Q: An aspartate on a target helix stands out, meeting both a threonine and a leucine of the starting binder. The target is a DUF559 domain-containing protein from Hyphomicrobiales.

Its sequence: MRGPKPKTTARARSLRQSDNDAEDRLWNELRDRRLNGNKFVRQLPIGPYFADFACRELRLVIEIDGSQHAESRRDGIRDVFMTGDGWSVVRFWNVDVLTALPSVLDTILAICDGRLVERVEVADLRFFPAARD

The 94-residue starting minibinder: MTNDERIEKLIERSLDLIDDYFAGKITFSLFYVRVLLALKKAEREMKGVVTEELKEFREFLKELKKNEEKADELIDEFDEKMEKKLEEYRKRKQ

A model of the two together, with the target as the first chain:
Amino acid sequence: MRGPKPKTTARARSLRQSDNDAEDRLWNELRDRRLNGNKFVRQLPIGPYFADFACRELRLVIEIDGSQHAESRRDGIRDVFMTGDGWSVVRFWNVDVLTALPSVLDTILAICDGRLVERVEVADLRFFPAARD
Amino acid sequence: MTNDERIEKLIERSLDLIDDYFAGKITFSLFYVRVLLALKKAEREMKGVVTEELKEFREFLKELKKNEEKADELIDEFDEKMEKKLEEYRKRKQ
Repeated sequence: MRGPKPKTTARARSLRQSDNDAEDRLWNELRDRRLNGNKFVRQLPIGPYFADFACRELRLVIEIDGSQHAESRRDGIRDVFMTGDGWSVVRFWNVDVLTALPSVLDTILAICDGRLVERVEVADLRFFPAARD
Repeated sequence: MTNDERIEKLIERSLDLIDDYFAGKITFSLFYVRVLLALKKAEREMKGVVTEELKEFREFLKELKKNEEKADELIDEFDEKMEKKLEEYRKRKQ
């Protein structure tokens, strides 16, 4: 008998409470120039949107999503606006922040250092470099 | 460092990441990005030299992206292939 293979149910989560924890966990690593001297701020207004975290000098936005697949049309419109306004956007799933923070930080560092410059879209991770020129 | 040594380090790093993935220490998305970054580091250090191993890493990442539902199978197959290659590299240095 062939049973259906569970897709992502082993990792499926409803984490409303964890959203606050994930943002606080990441902020603790970004604040006070802790990440290679880059200055990050919280809740930066960019057009009609508020970025969870942003570094003005690098024009980098970091977003934490509370859902496993936050690919709504609204996210696409937001991403196009921000990249068109010269911002690079990286979006992490809150569970990744909570369970694999060192890897999240390594990814952010790679972006900050210019080691990751290409668009990435896999499962729950999105990186959209700024539109150039 | 020689280009063979750079490839050996890339393989060693990927095997460590595979262990972390199956241990549940990193998710699929972070595994993908960490392998991509390791590959890019090797490519930069090798200054555009193309090898079969670098092509195999690129193809592996391409297959993972296209076939996320089969990630465990693809990673397990890659694990076996890379273990064999690492053994071969170590025998040459003996």

How do they fit together?

A: All structures and binding effects here are computed, not measured. That aspartate, Asp96, hydrogen-bonds to binder Thr27. The binder's second helix lays Leu30, Tyr32, Val33 and Leu37 across a largely nonpolar target surface that includes Val104, Leu116, Val122 and Leu125. Each step starts from the baseline, the best design so far.

Q: What do Lys40→Gln and Arg44→Pro do?

A: In helix 2, Lys40 forms a salt bridge with target Glu118, and Arg44 grazes target Arg115. The pair is predicted to weaken binding. No reliable pose emerges, though proline plausibly disrupts the helix.

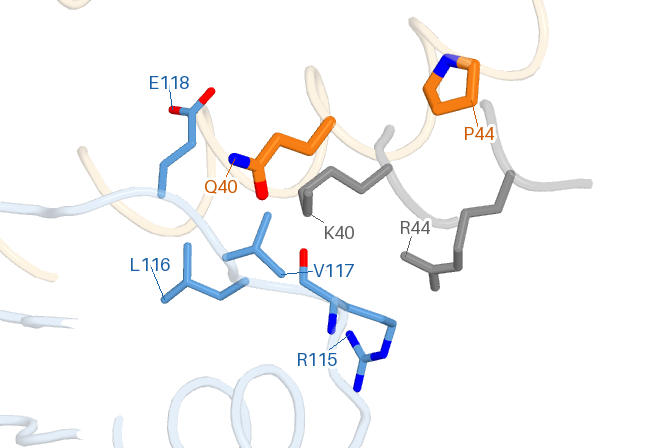
Lys40→Gln and Arg44→Pro near target Arg115 and Glu118, with old side chains gray, new ones orange and target residues blue. The close-ups each come from a single predicted structure, whose polar contacts are dashed; a bond that most other predictions lack is treated as absent in the text.

Q: And Ile18→Leu, Arg44→Lys and Glu68→Pro?

A: Ile18 in helix 1 lacks steady target contact, Arg44 brushes target Arg115, and loop residue Glu68 hydrogen-bonds to the backbone of target Ala123. This variant is inferior by the score. Its placement is uncertain, but proline could not supply that side-chain bond.

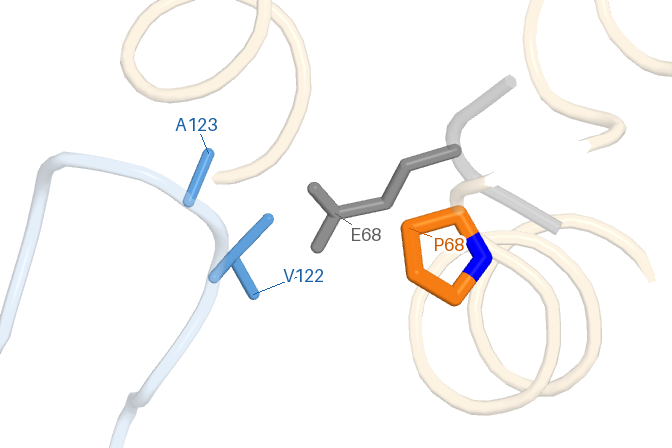
Glu68→Pro beside target Val122 and Ala123.

Q: What about Leu37→Glu, Glu68→Asp and Glu69→Arg?

A: Leu37 rests against target Ala110 and Leu116, Glu68 bonds to Ala123, and its neighbor Glu69 has no steady partner. Predicted binding is about unchanged. The pose shifts and Glu37 pairs with target Arg115, perhaps offsetting lost contacts with target Asp96.

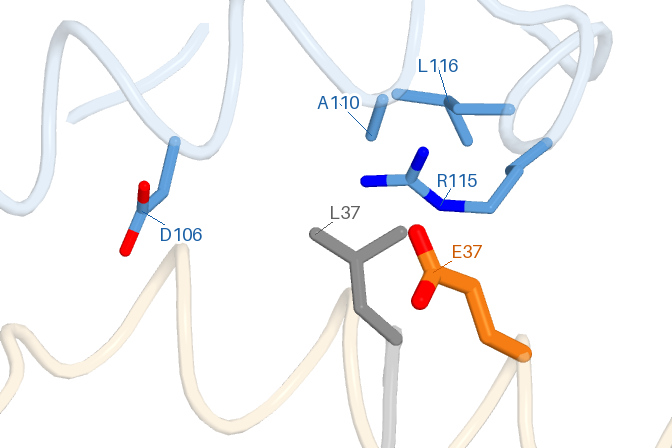
Leu37→Glu among target Ala110, Arg115 and Leu116.

Q: And Leu37→Ile alone?

A: It replaces the same leucine on target Ala110 and Leu116. The score holds about level, so the baseline stays. Isoleucine keeps both contacts, suggesting that either branched shape fits.

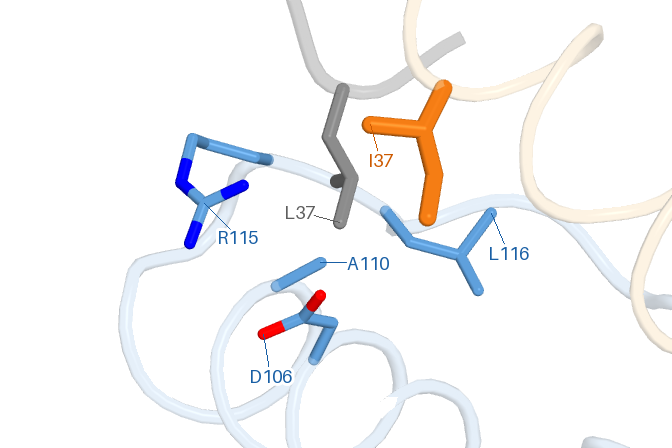
Leu37→Ile facing target Ala110 and Leu116.

Q: What happens with Lys40→Leu?

A: This removes the lysine paired with target Glu118. The modelled interface improves, making this the baseline. Leu40 lies against target Leu116, while binder Arg58 takes up the Glu118 salt bridge. The design probably gains nonpolar contact while keeping the charge paired.

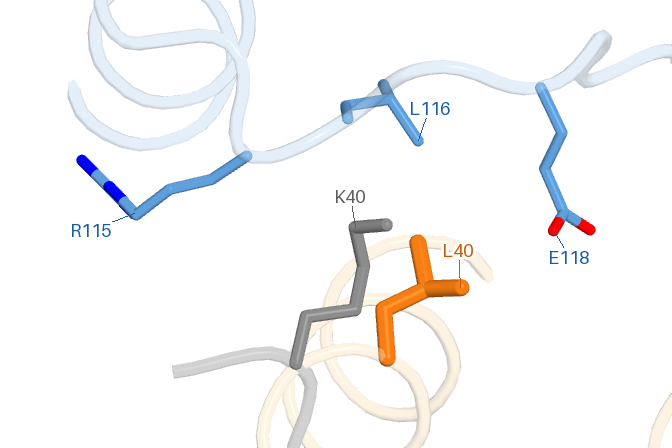
Lys40→Leu near target Leu116 and Glu118.

Q: How do Arg58→Ile and Asp72→Tyr fare?

A: Arg58 holds that bridge from helix 3, and Asp72 in helix 4 skims target Thr8. Together the mutations are predicted to weaken binding greatly. There is no dependable pose, but with Lys40 already gone, Glu118 may be left without a partner.

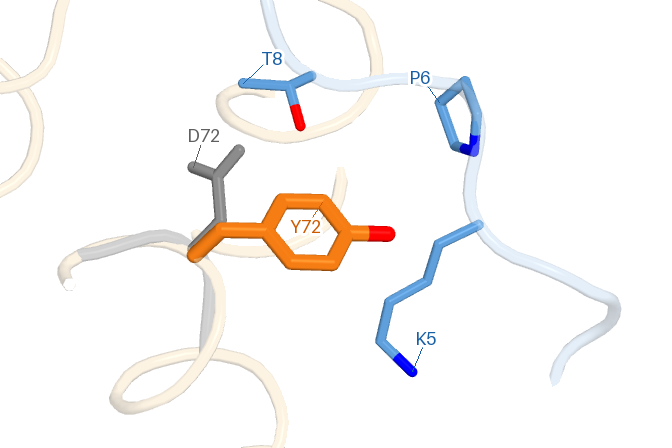
Asp72→Tyr, overlaid on the baseline pose, near target Lys5 and Thr8.

Q: What of Ser29→Met?

A: Ser29 in helix 2 nestles against target Asp124 and Leu125, hydrogen-bonding to the Asp124 backbone. The modelled interface deteriorates sharply. The binder cannot be placed with confidence, probably because methionine is too large for this spot.

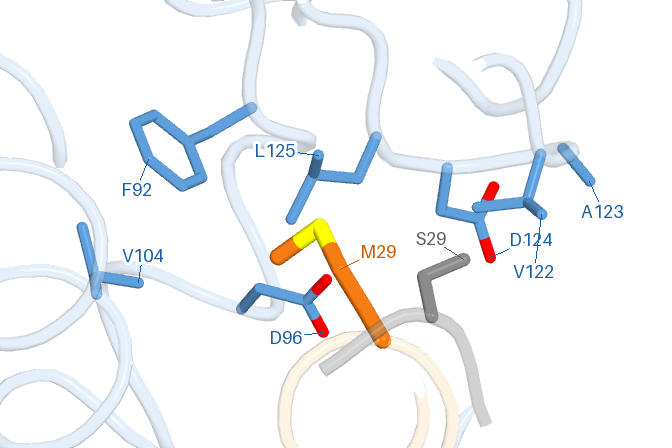
Ser29→Met, overlaid on the baseline pose, among target Asp96, Asp124 and Leu125.

Q: And Ala23→Val with Glu68→Tyr?

A: Ala23 in helix 1 just reaches target Pro6, while Glu68 contacts target Val122 and bonds to Ala123. By the score, the result is inferior. Val23 remains marginal and Tyr68 has no steady contact, which suggests the lost glutamate is the cost.

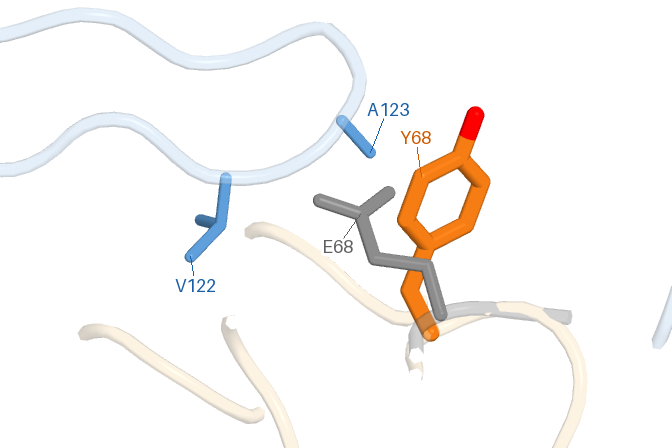
Glu68→Tyr beside target Val122 and Ala123.

Q: What does Ala23→Tyr do?

A: The alanine only grazes target Pro6. Predicted binding hardly moves, and the mutation is not kept. Tyr23 does lean on the proline, but that contact apparently adds little.

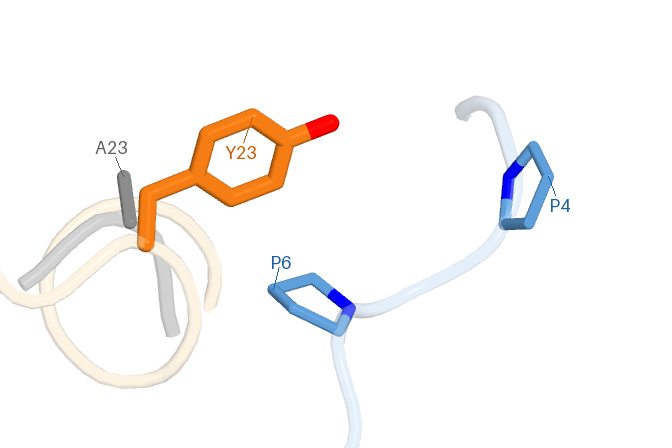
Ala23→Tyr near target Pro4 and Pro6.

Q: How about Ser29→Gly with Lys41→Asp?

A: Ser29 bonds to target Asp124, and Lys41, further along helix 2, has no steady contact. This step is predicted to strengthen binding and becomes the baseline. Gly29 bonds to Asp124 through its own backbone, Asp41 brushes target Arg115, and binder Leu30 and Val33 reach target Leu125 and Leu116, respectively. Glycine may let the helix settle closer, though neither mutation is tested alone.

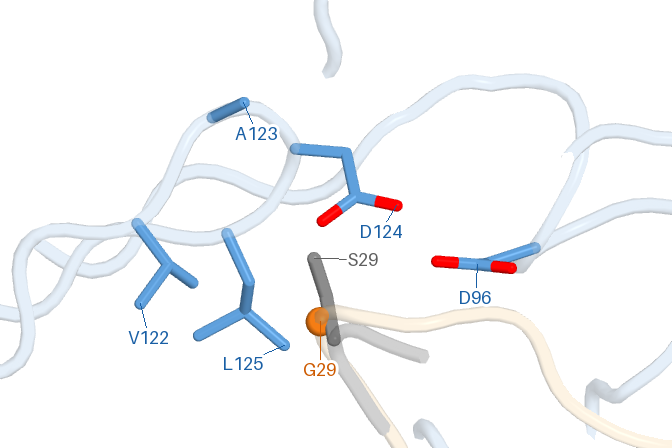
Ser29→Gly beside target Asp124 and Leu125.

Q: And Leu15→Val, Lys65→Arg and Glu68→His?

A: Leu15 in helix 1 touches target Arg2, Lys65 in helix 3 skims target Glu121 and Val122, and Glu68 bonds to Ala123. Here the modelled interface deteriorates. Val15 and Arg65 have no steady contacts, and His68 touches Ala123 without the hydrogen bond. Any of these losses could matter.

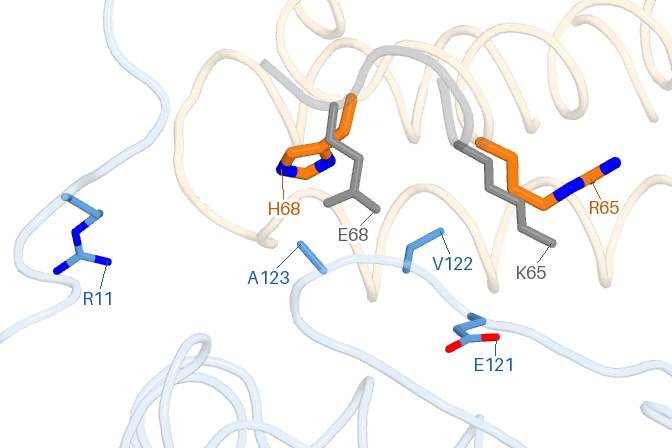
Glu68→His and Lys65→Arg near target Glu121, Val122 and Ala123.

Q: What follows from Thr27→Ser?

A: Loop residue Thr27 now touches target Trp93 and hydrogen-bonds to Asp96 and Asp124. Serine is superior by the score and is carried forward. It keeps the Trp93 contact and the Asp96 bond, but not the Asp124 bond. The contacts do not explain the gain.

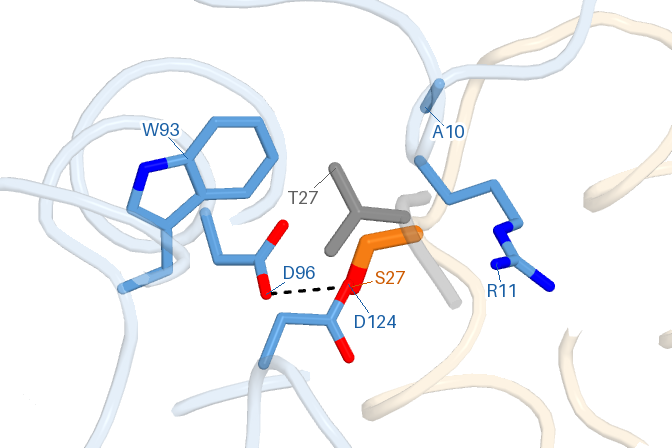
Thr27→Ser among target Trp93, Asp96 and Asp124.

Q: What about Ile18→Asn, Phe28→Tyr and Arg34→Tyr?

A: Ile18 grazes target Arg2. In helix 2, Phe28 lies against target Arg11 and Val122, and Arg34 pairs with target Asp106. The modelled interface improves, and all three join the baseline. Asn18 stays peripheral, Tyr28 keeps the same partners, and Tyr34 both rests on and hydrogen-bonds to target Ser103 and Asp106. A ring with a hydroxyl plausibly suits that polar patch, but its share of the gain is not isolated.

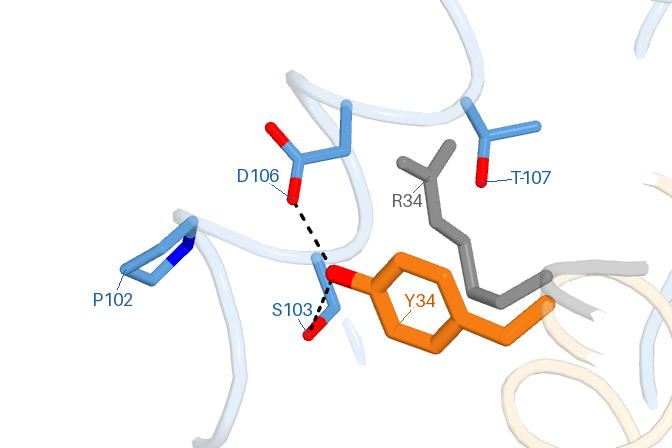
Arg34→Tyr facing target Ser103 and Asp106.

Q: And Tyr28→Lys with Glu68→His?

A: Tyr28 covers target Arg11 and Val122, and Glu68 bonds to Ala123. The prediction is weaker binding. The pose shifts, Lys28 makes only glancing contact, and His68 keeps its neighbors but lacks the hydrogen bond. Lysine may also sit poorly near the positive Arg11.

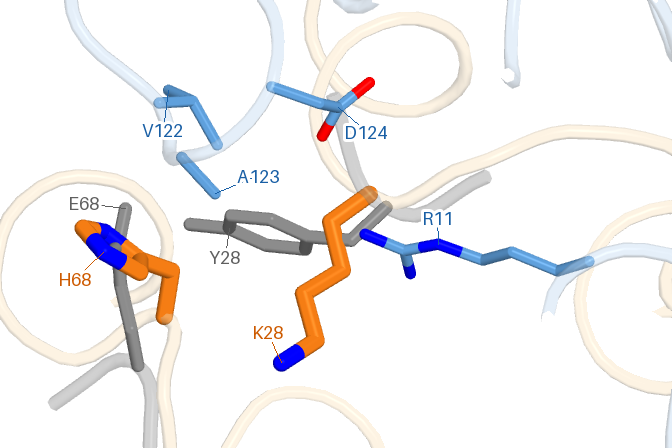
Tyr28→Lys and Glu68→His near target Arg11, Val122 and Ala123.

Q: How do Ile26→His and Glu83→Tyr compare?

A: Loop residue Ile26 brushes target Ser103, and Glu83 in helix 4 forms a salt bridge with target Arg2. The score rates this variant inferior. His26 gains a hydrogen bond to Ser103, but Tyr83 leaves Arg2, and binder Asp76 loses its bridge to target Lys5. The lost charge pairs probably outweigh the new bond.

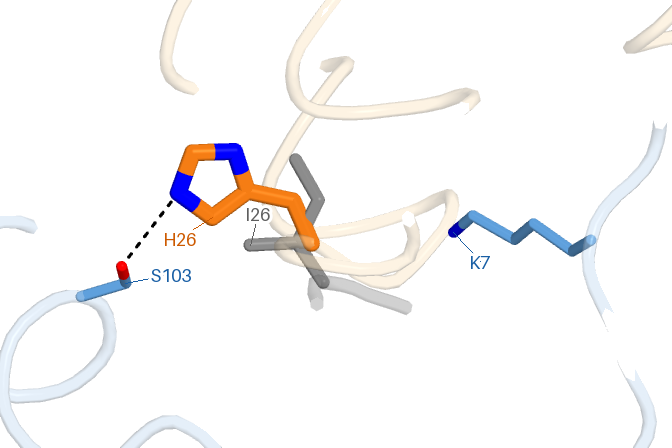
Ile26→His near target Lys7 and Ser103.

Q: What do Leu15→Thr, Tyr34→Ser and Arg58→Tyr do?

A: On the target, Leu15 meets Arg2, Tyr34 holds Ser103 and Asp106, and Arg58 pairs with Glu118. These mutations are predicted to weaken binding. The pose shifts and none of the replacements makes steady contact, probably reflecting shorter reach at 15 and 34 and lost charge at 58.

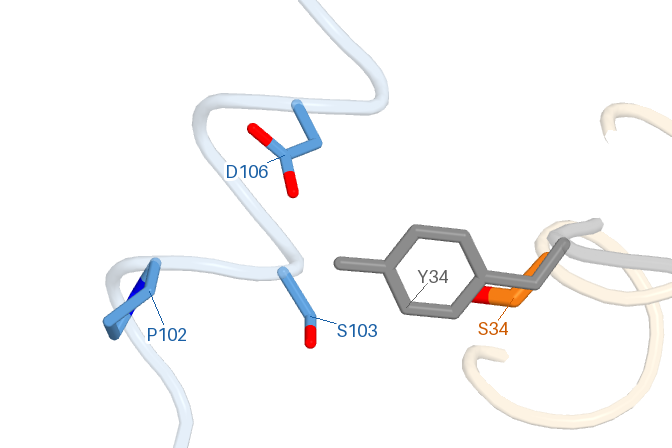
Tyr34→Ser facing target Ser103 and Asp106.

Q: Which design ranks highest overall?

A: The one carrying Ile18→Asn, Thr27→Ser, Phe28→Tyr, Ser29→Gly, Arg34→Tyr, Lys40→Leu and Lys41→Asp. It is far superior to the start by the score, and its interface is confidently predicted.

Its sequence: MTNDERIEKLIERSLDLNDDYFAGKISYGLFYVYVLLALLDAEREMKGVVTEELKEFREFLKELKKNEEKADELIDEFDEKMEKKLEEYRKRKQ

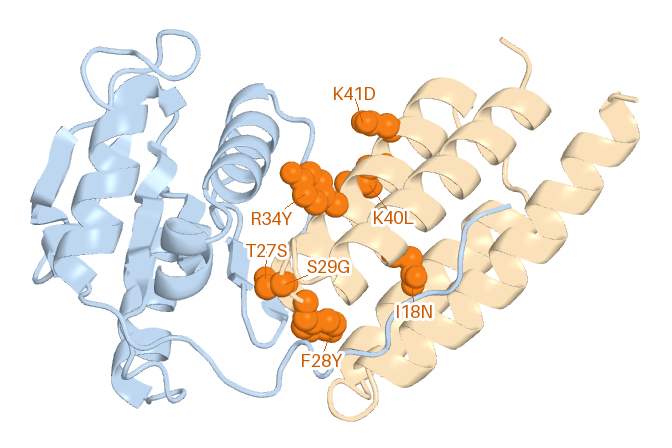
The whole final complex, with the target pale blue, the binder pale orange and side chains that differ from the start as orange spheres.

Q: So what does this target want from a binder?

A: The predictions favor a largely nonpolar face on helix 2, built from Leu30, Tyr32, Val33, Leu36 and Leu37, with some latitude at 37. Around it they prefer serine at 27 for target Asp96, an aromatic ring at 28, a tiny residue at 29, tyrosine at 34 for target Ser103 and Asp106, and leucine over lysine at 40.

Further out, they favor complementary charges: binder Arg58 for target Glu118, and binder Asp19, Asp76, Asp79 and Glu83 for target Arg2 and Lys5. Binder Leu15 also rests on Arg2, and Glu68 bonds to the backbone of target Ala123.

The clearest thing to avoid is bulk at 29. Less certainly, since these changes come only in combinations, the predictions disfavor proline in helix 2, losing the charge at 58 or 83, shortening 15 or 34, and proline, tyrosine or histidine at 68.